The starting design is a nanobody modelled against a dynein light chain from Eutreptiella gymnastica.

Target sequence: MASAVDKKEKEGENVTVTDRKATVIKSEMSEEMTANATRWCNQALDKCKEGTPNQEREIAKHVKEQFDKQYGATWHCGFGSNFGAHVTYEEGRFLLFNVGQYNLILWKHM

Starting nanobody: DVQLQESGGGLVQAGGSLRLSCAASGSSLDFYYVGWWRQAPGKEREFVARILLGSDTKLADSVKGRFTISIDSAENTLALQMNRLKPEDTAVYYCFAVLGGKYWGQGTQVTVSS

The predicted pose of the binder on its target:
Amino acid sequence: MASAVDKKEKEGENVTVTDRKATVIKSEMSEEMTANATRWCNQALDKCKEGTPNQEREIAKHVKEQFDKQYGATWHCGFGSNFGAHVTYEEGRFLLFNVGQYNLILWKHM
Amino acid sequence: DVQLQESGGGLVQAGGSLRLSCAASGSSLDFYYVGWWRQAPGKEREFVARILLGSDTKLADSVKGRFTISIDSAENTLALQMNRLKPEDTAVYYCFAVLGGKYWGQGTQVTVSS
Repeated sequence: MASAVDKKEKEGENVTVTDRKATVIKSEMSEEMTANATRWCNQALDKCKEGTPNQEREIAKHVKEQFDKQYGATWHCGFGSNFGAHVTYEEGRFLLFNVGQYNLILWKHM
Repeated sequence: DVQLQESGGGLVQAGGSLRLSCAASGSSLDFYYVGWWRQAPGKEREFVARILLGSDTKLADSVKGRFTISIDSAENTLALQMNRLKPEDTAVYYCFAVLGGKYWGQGTQVTVSS
């Protein structure tokens, strides 16, 4: 396969994102997927003001929707500062990482 | 709007060194996936090196011990230091990033003469 120049830029949009470090806790995703999850998480954090009702749910929704769009349905996402989770996931389709005071869990199943 | 621009290519004799740079606008390079790929005439583009999440570094086996990849956070530039160059390193070198999509630079030519 030729390495084509395949840009996923939104034409005419000014995309400025506050970049925040992600630390992987557990990943069974590709490096591309991990980088995209970090980017889309940072985008959502910029959009969701402190004090916004359902802030954490809206962040999870954004990341899930971007993954569905880019990689096909169906992805699931949890986002918050303190939670337990136990999920069944498809091989190679699990990520848990930390960004600041929050953790993001992302997986694909069914 | 993320854009990547390479510089530093040129002609060098075998055994010599070059330093490639990739300037980025629209995002900080330290936080995602950034790296270098190269394409020699008549061949597929191949992986050279990358940094993941600002700290996890990987190089292709063919360049380990000769090439070093780094980010200058203050200048927001990705660098590839290429030492002990061989004619087989001749290629167009592309800066590449993954940060909500895939982004490629225009490429910079490296030519290593015998």

Every structure and outcome here comes from computation rather than measurement. Residues are numbered sequentially along each chain, not by an antibody scheme.

The nanobody sits on a target helix and a neighbouring loop. In CDR1, Phe31 lies against the target's Asp19, Arg20 and Lys21, while Tyr32 reaches its Asp19, Thr38, Arg39 and Asn42. Binder Tyr33 joins Arg50 and Leu52 of CDR2 around target Glu31, and CDR3 meets the target's Glu32, Ala35, Asn36 and Arg39. Each round tests a mutation against the reference, the best design so far.

## Round 1: Y33L

If Y33L is introduced, the predicted verdict for binding is improvement. Binder Tyr33 rests against target Glu31, whereas leucine touches both Glu31 and Glu32, and binder Arg50 now packs against Glu31 too. The smaller side chain may fit more comfortably against the carbon stems of these glutamates. Y33L joins the reference.

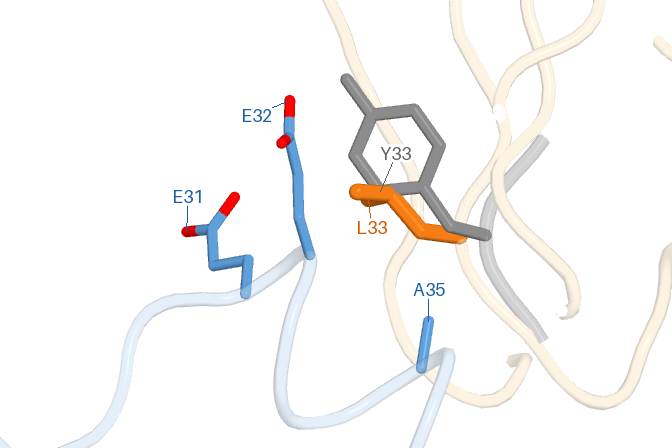
Y33L beside target Glu31, Glu32 and Ala35, with the old side chain gray, the new one orange and target residues blue. The close-ups each come from a single predicted structure, whose polar contacts are dashed; the text follows the consensus of the predictions, so the two can differ.

## Round 2: L52F

What L52F does to predicted binding is leave it about as it is. Phenylalanine keeps the contact with target Glu31 and adds Thr34, and binder Tyr32 gains target Ala35. However, binder Arg50 and Leu53 lose packing, and binder Asp56 approaches the similarly charged Glu31. Gains and losses plausibly cancel, and the reference keeps Leu52.

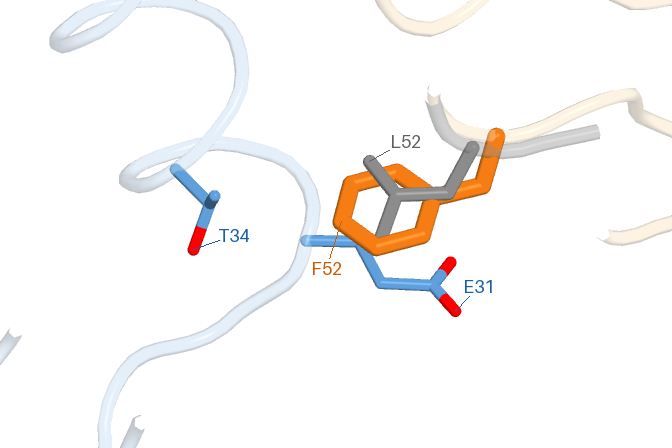
L52F beside target Glu31 and Thr34.

## Round 3: V98I

The outcome of V98I is a predicted loss of binding to the target. Both side chains lie against target Glu32 and Ala35, but binder Leu53 now loses target Ala22 and Thr38. Isoleucine's extra carbon may shift how CDR3 sits on the helix. Val98 stays.

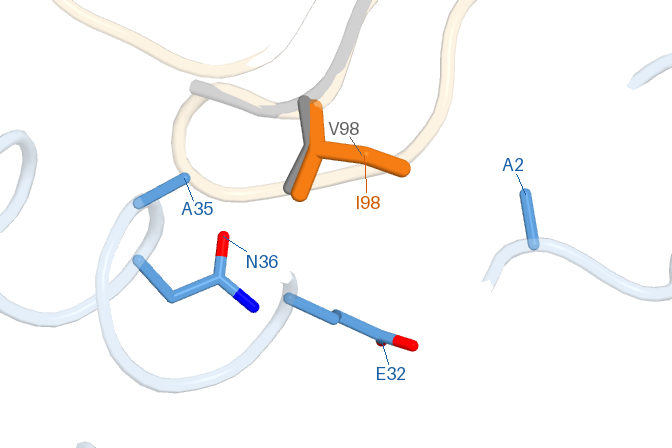
V98I with target Ala2, Glu32, Ala35 and Asn36, the old binder laid onto the new pose.

## Round 4: V98T

With V98T, the computed verdict is severe impairment. The variant cannot be placed reliably on the target, so its contacts are unknown. Threonine has nearly valine's shape but swaps a methyl for a hydroxyl, which suggests that the spot against target Glu32 and Ala35 needs a nonpolar group.

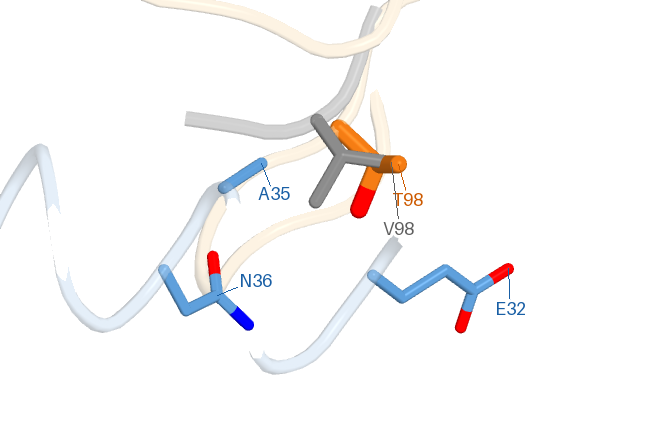
V98T laid onto the earlier design's pose, with target Glu32, Ala35 and Asn36.

## Round 5: L33R

What L33R does to modelled binding is weaken it greatly. Leucine's packing against target Glu31 and Glu32 gives way to no dependable pose. A positive charge looks attractive beside two glutamates, but arginine is also long and costly to bury, and it may not fit here.

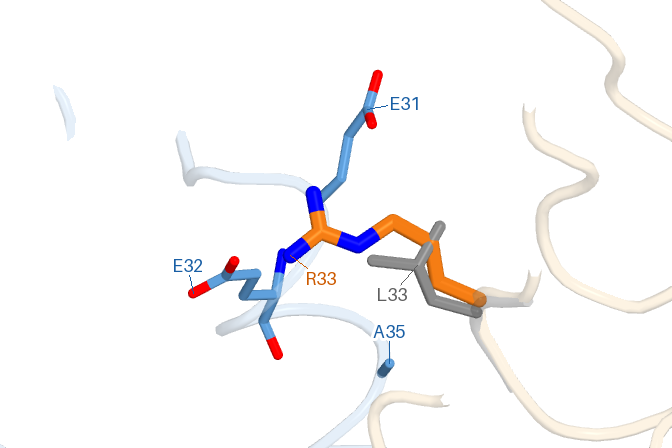
L33R laid onto the earlier design's pose, with target Glu31, Glu32 and Ala35.

## Round 6: F31L

The outcome of F31L is a large loss of predicted binding. Like phenylalanine, leucine touches target Asp19, Arg20 and Lys21, and binder Ser27 even gains a hydrogen bond to Asp19. Binder Leu53 loses target Ala22 and Thr38, but that also happens in round 2 at no net cost. The contacts do not explain so large a drop.

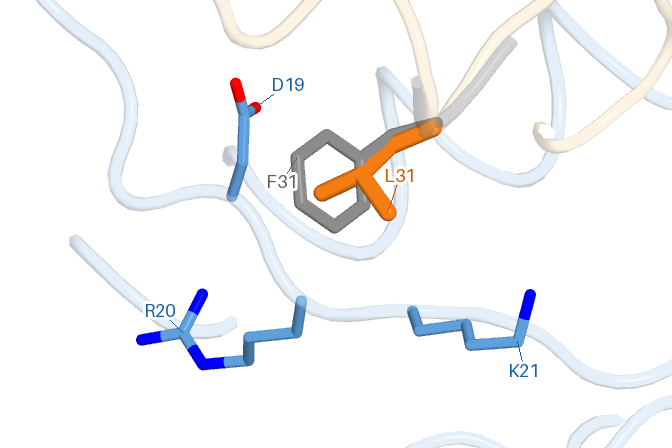
F31L beside target Asp19, Arg20 and Lys21.

## Round 7: L99T

If L99T is introduced, the expected verdict for binding is no real change. Leucine leans on target Arg39, while threonine hydrogen-bonds to it. Arginine offers both a carbon stem and a polar tip, so one interaction may substitute for the other. The reference keeps Leu99.

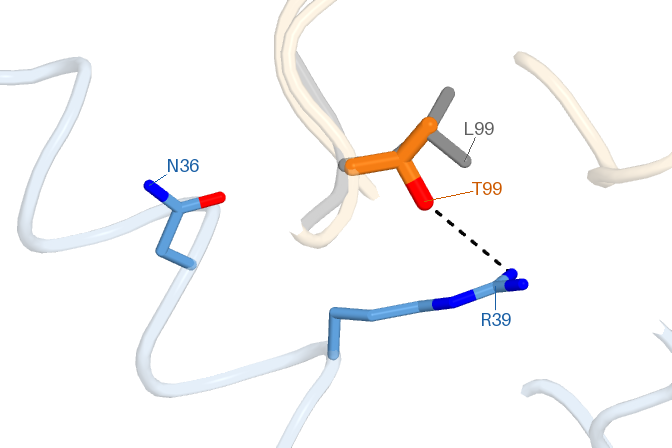
L99T beside target Asn36 and Arg39.

## Round 8: L99E

What L99E does to predicted binding is weaken it. Glutamate keeps the packing against target Arg39 and adds a salt bridge, but it also comes near the negative target Asp19. Binder Ser27 and Gly101 lose their hydrogen bonds to target Arg39 and Asn36, respectively, and binder Leu53 leaves target Thr38. These costs seem to outweigh the new bridge.

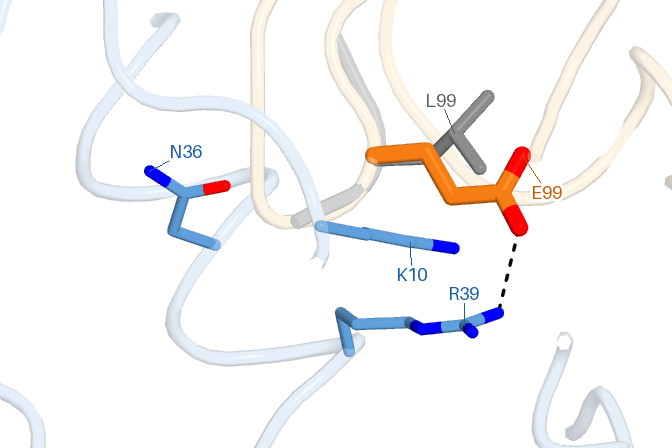
L99E with target Lys10, Asn36 and Arg39, the old binder laid onto the new pose.

## Round 9: F31G

The outcome of F31G is a predicted gain in binding. The ring's packing against target Asp19, Arg20 and Lys21 disappears, and glycine only grazes Lys21 and Thr38. Elsewhere, binder Asp30 forms a salt bridge with target Lys21 and binder Leu53 reaches target Thr34, although binder Arg50 loses its packing against target Glu31.

Removing the side chain may give CDR1 the room and flexibility to settle differently, which leucine would not. F31G is carried forward with Y33L.

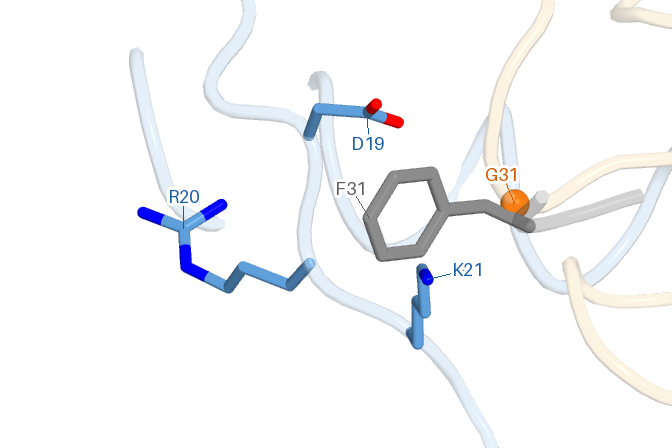
F31G beside target Asp19, Arg20 and Lys21.

## Round 10: L52R

With L52R, the predicted verdict is severe impairment. Binder Leu52 rests against target Glu31, while the arginine variant finds no trustworthy placement. Since phenylalanine is tolerated here, the trouble may be charge or reach more than bulk, particularly with binder Arg50 already pairing with that glutamate.

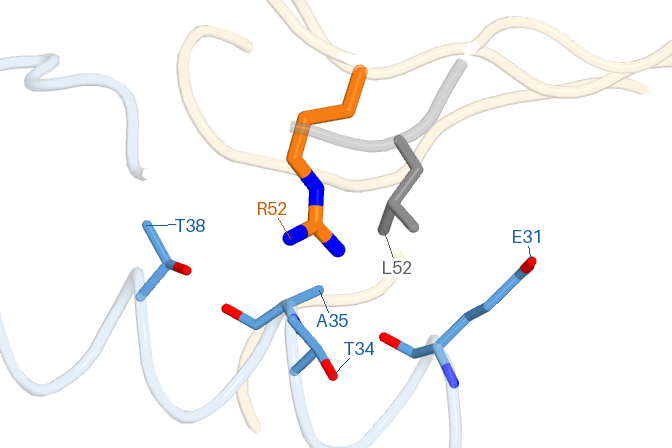
L52R laid onto the earlier design's pose, with target Glu31, Thr34, Ala35 and Thr38.

## Round 11: L99F

What L99F does to computed binding is weaken it sharply. Leucine's packing against target Arg39 is replaced by only a backbone hydrogen bond. Binder Lys102 gains packing against target Glu32, while binder Leu53 loses target Thr34. The rigid ring may be unable to engage the arginine as leucine and threonine do.

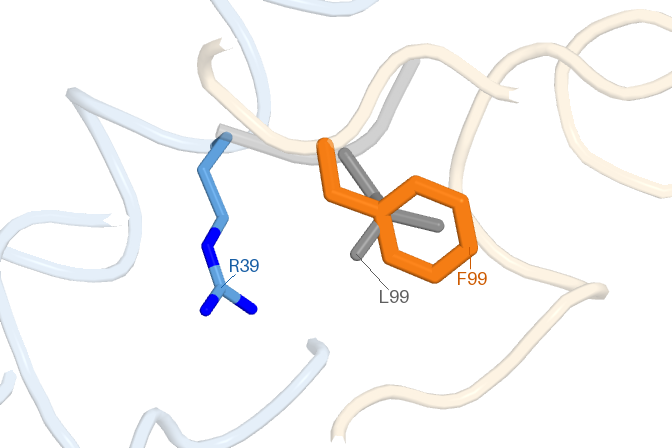
L99F with target Arg39, the old binder laid onto the new pose.

## Round 12: Y32F

The outcome of Y32F is a large predicted loss of binding. Binder Tyr32 lies against target Thr38 and Arg39 and hydrogen-bonds to Asn42; with phenylalanine, the pose becomes uncertain. Only the hydroxyl is removed, so its hydrogen bond is probably an important anchor.

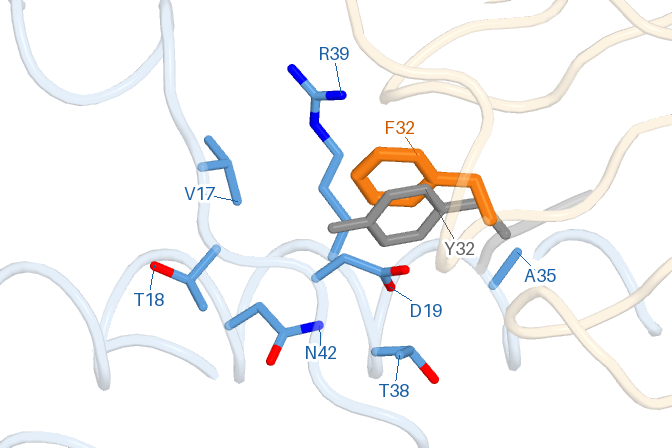
Y32F among target residues including Asp19, Thr38, Arg39 and Asn42.

## Round 13: D30N

If D30N is introduced, the modelled verdict for binding is impairment. Aspartate's salt bridge to target Lys21 is lost, and asparagine merely brushes target Asp19. The two side chains are similar in size, which points to the charge and supports the idea that this bridge contributes to the gain in round 9.

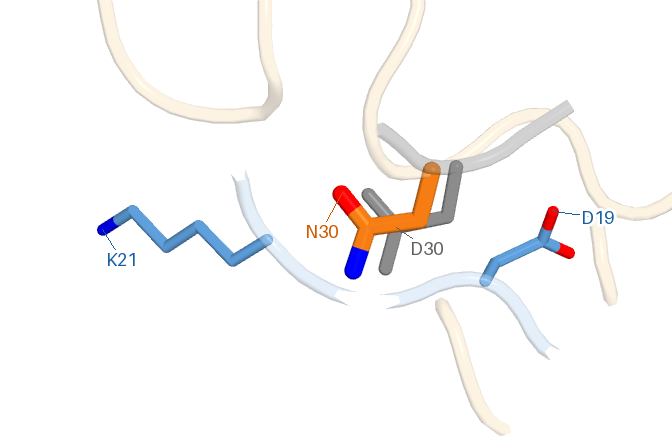
D30N beside target Asp19 and Lys21.

## Round 14: T57I

What T57I does to expected binding is leave it essentially unchanged. Neither side chain at this CDR2 position makes a lasting contact with the target, so trading polar for nonpolar probably matters little. Thr57 stays.

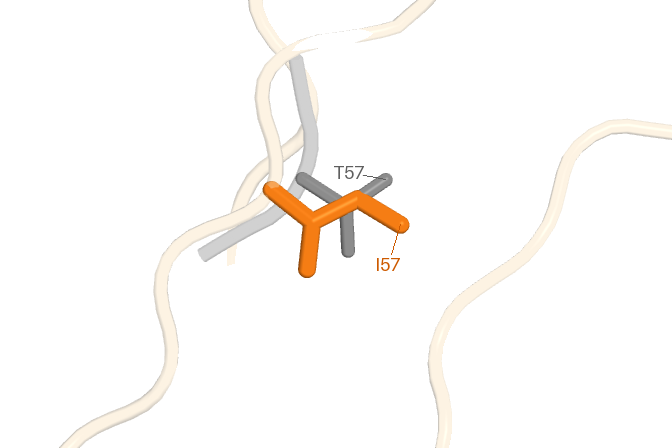
T57I, with no target residue close enough to be drawn.

## Round 15: G54A

The outcome of G54A is a loss of predicted binding. Glycine hardly reaches target Lys21, whereas alanine packs against it. An added contact need not help: the methyl may crowd the lysine, or CDR2 may need a backbone shape that glycine adopts more easily.

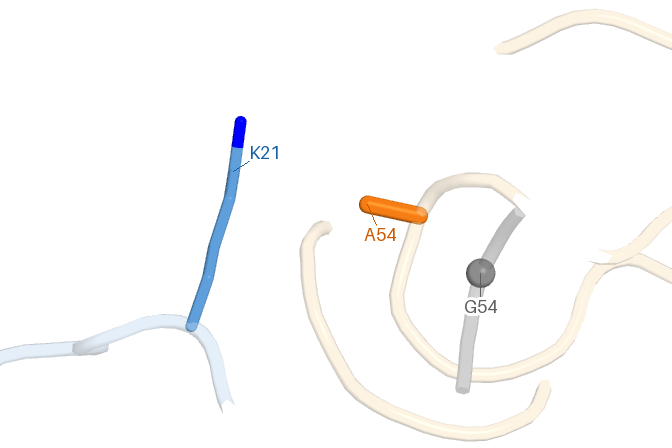
G54A beside target Lys21.

## Round 16: V98N

With V98N, the computed verdict is severe impairment. Valine's fit against target Glu32 and Ala35 is exchanged for no reliable pose. As with threonine, the likely cost is a polar group losing its water without finding a good partner.

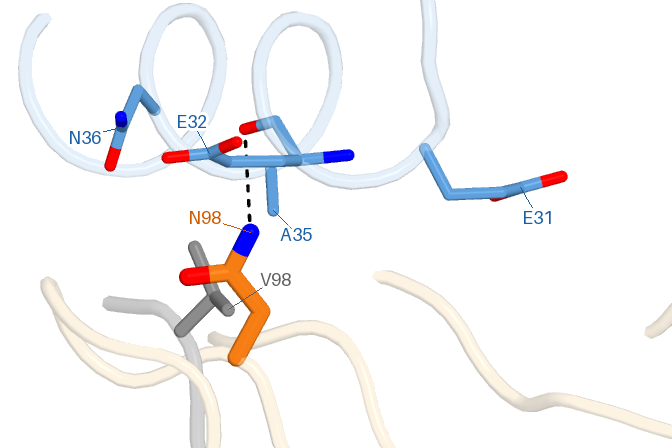
V98N beside target Glu31, Glu32, Ala35 and Asn36.

## Round 17: L33E

What L33E does to predicted binding is weaken it greatly. In the reference, Leu33 touches target Glu31; the variant has no convincing placement. Repulsion from target Glu31 and Glu32 is plausible, but arginine also fares badly, so this position may disfavor either charge.

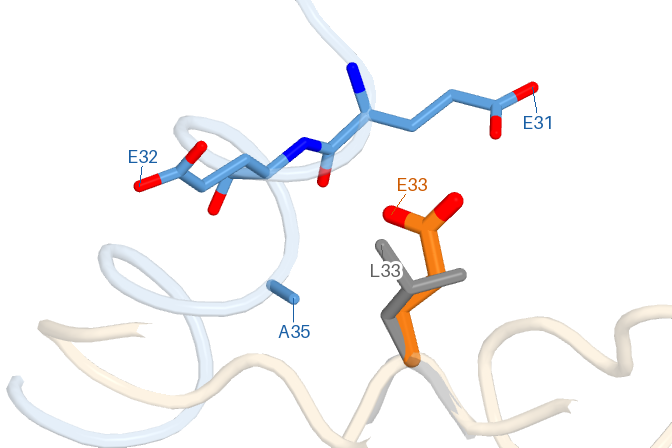
L33E laid onto the earlier design's pose, with target Glu31, Glu32 and Ala35.

## Round 18: G54E

The outcome of G54E is a large loss of modelled binding. Glycine lightly touches target Lys21, and although glutamate could in principle pair with that lysine, no dependable pose emerges. Together with alanine's result, this suggests that the position has little tolerance for a side chain.

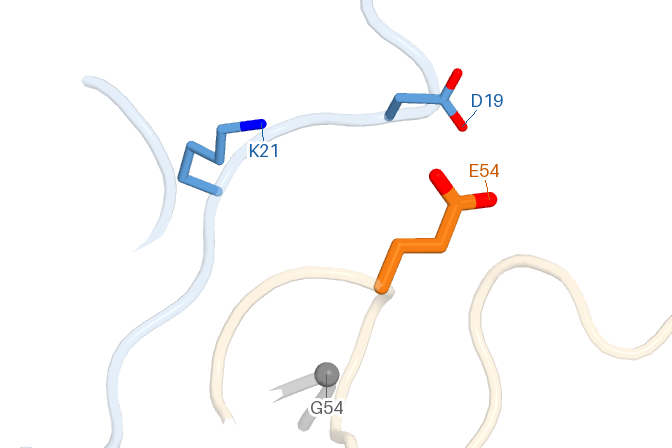
G54E beside target Asp19 and Lys21.

## The best design and what the target wants

The best design is Y33L+F31G. It is predicted to bind far better than the start, with moderate confidence in its modelled interface.

Final sequence: DVQLQESGGGLVQAGGSLRLSCAASGSSLDGYLVGWWRQAPGKEREFVARILLGSDTKLADSVKGRFTISIDSAENTLALQMNRLKPEDTAVYYCFAVLGGKYWGQGTQVTVSS

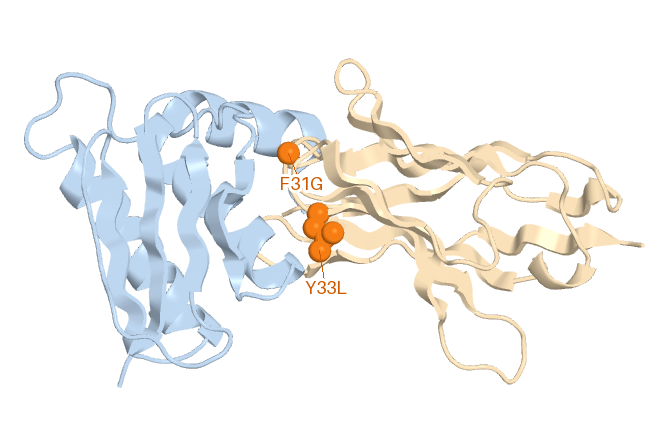
The whole final complex, with the target pale blue, the binder pale orange and the Y33L+F31G positions as orange spheres.

Along the target helix, the predictions favor nonpolar packing combined with well-placed charges. Binder Arg50 and Lys102 form salt bridges with target Glu31 and Glu32, while the nearby binder positions do best uncharged: leucine at 33, leucine or phenylalanine at 52, and valine at 98. Binder Leu53 adds packing against target Ala22 and Thr34.

Farther along, they favor a tyrosine at binder position 32, hydrogen-bonded to target Asn42, and leucine or threonine at 99, against target Arg39. Binder Ser27 also hydrogen-bonds to Arg39, and the backbone of binder Gly100 and Gly101 holds target Asn36. Near target Lys21, the preferred binder arrangement is a negative Asp30 with glycines at 31 and 54.

The predictions argue against charge at binder position 33, arginine at 52, a larger or polar residue at 98, and glutamate or phenylalanine at 99. They also disfavor leucine at 31, adding a side chain at 54, neutralizing Asp30 and removing the hydroxyl of Tyr32.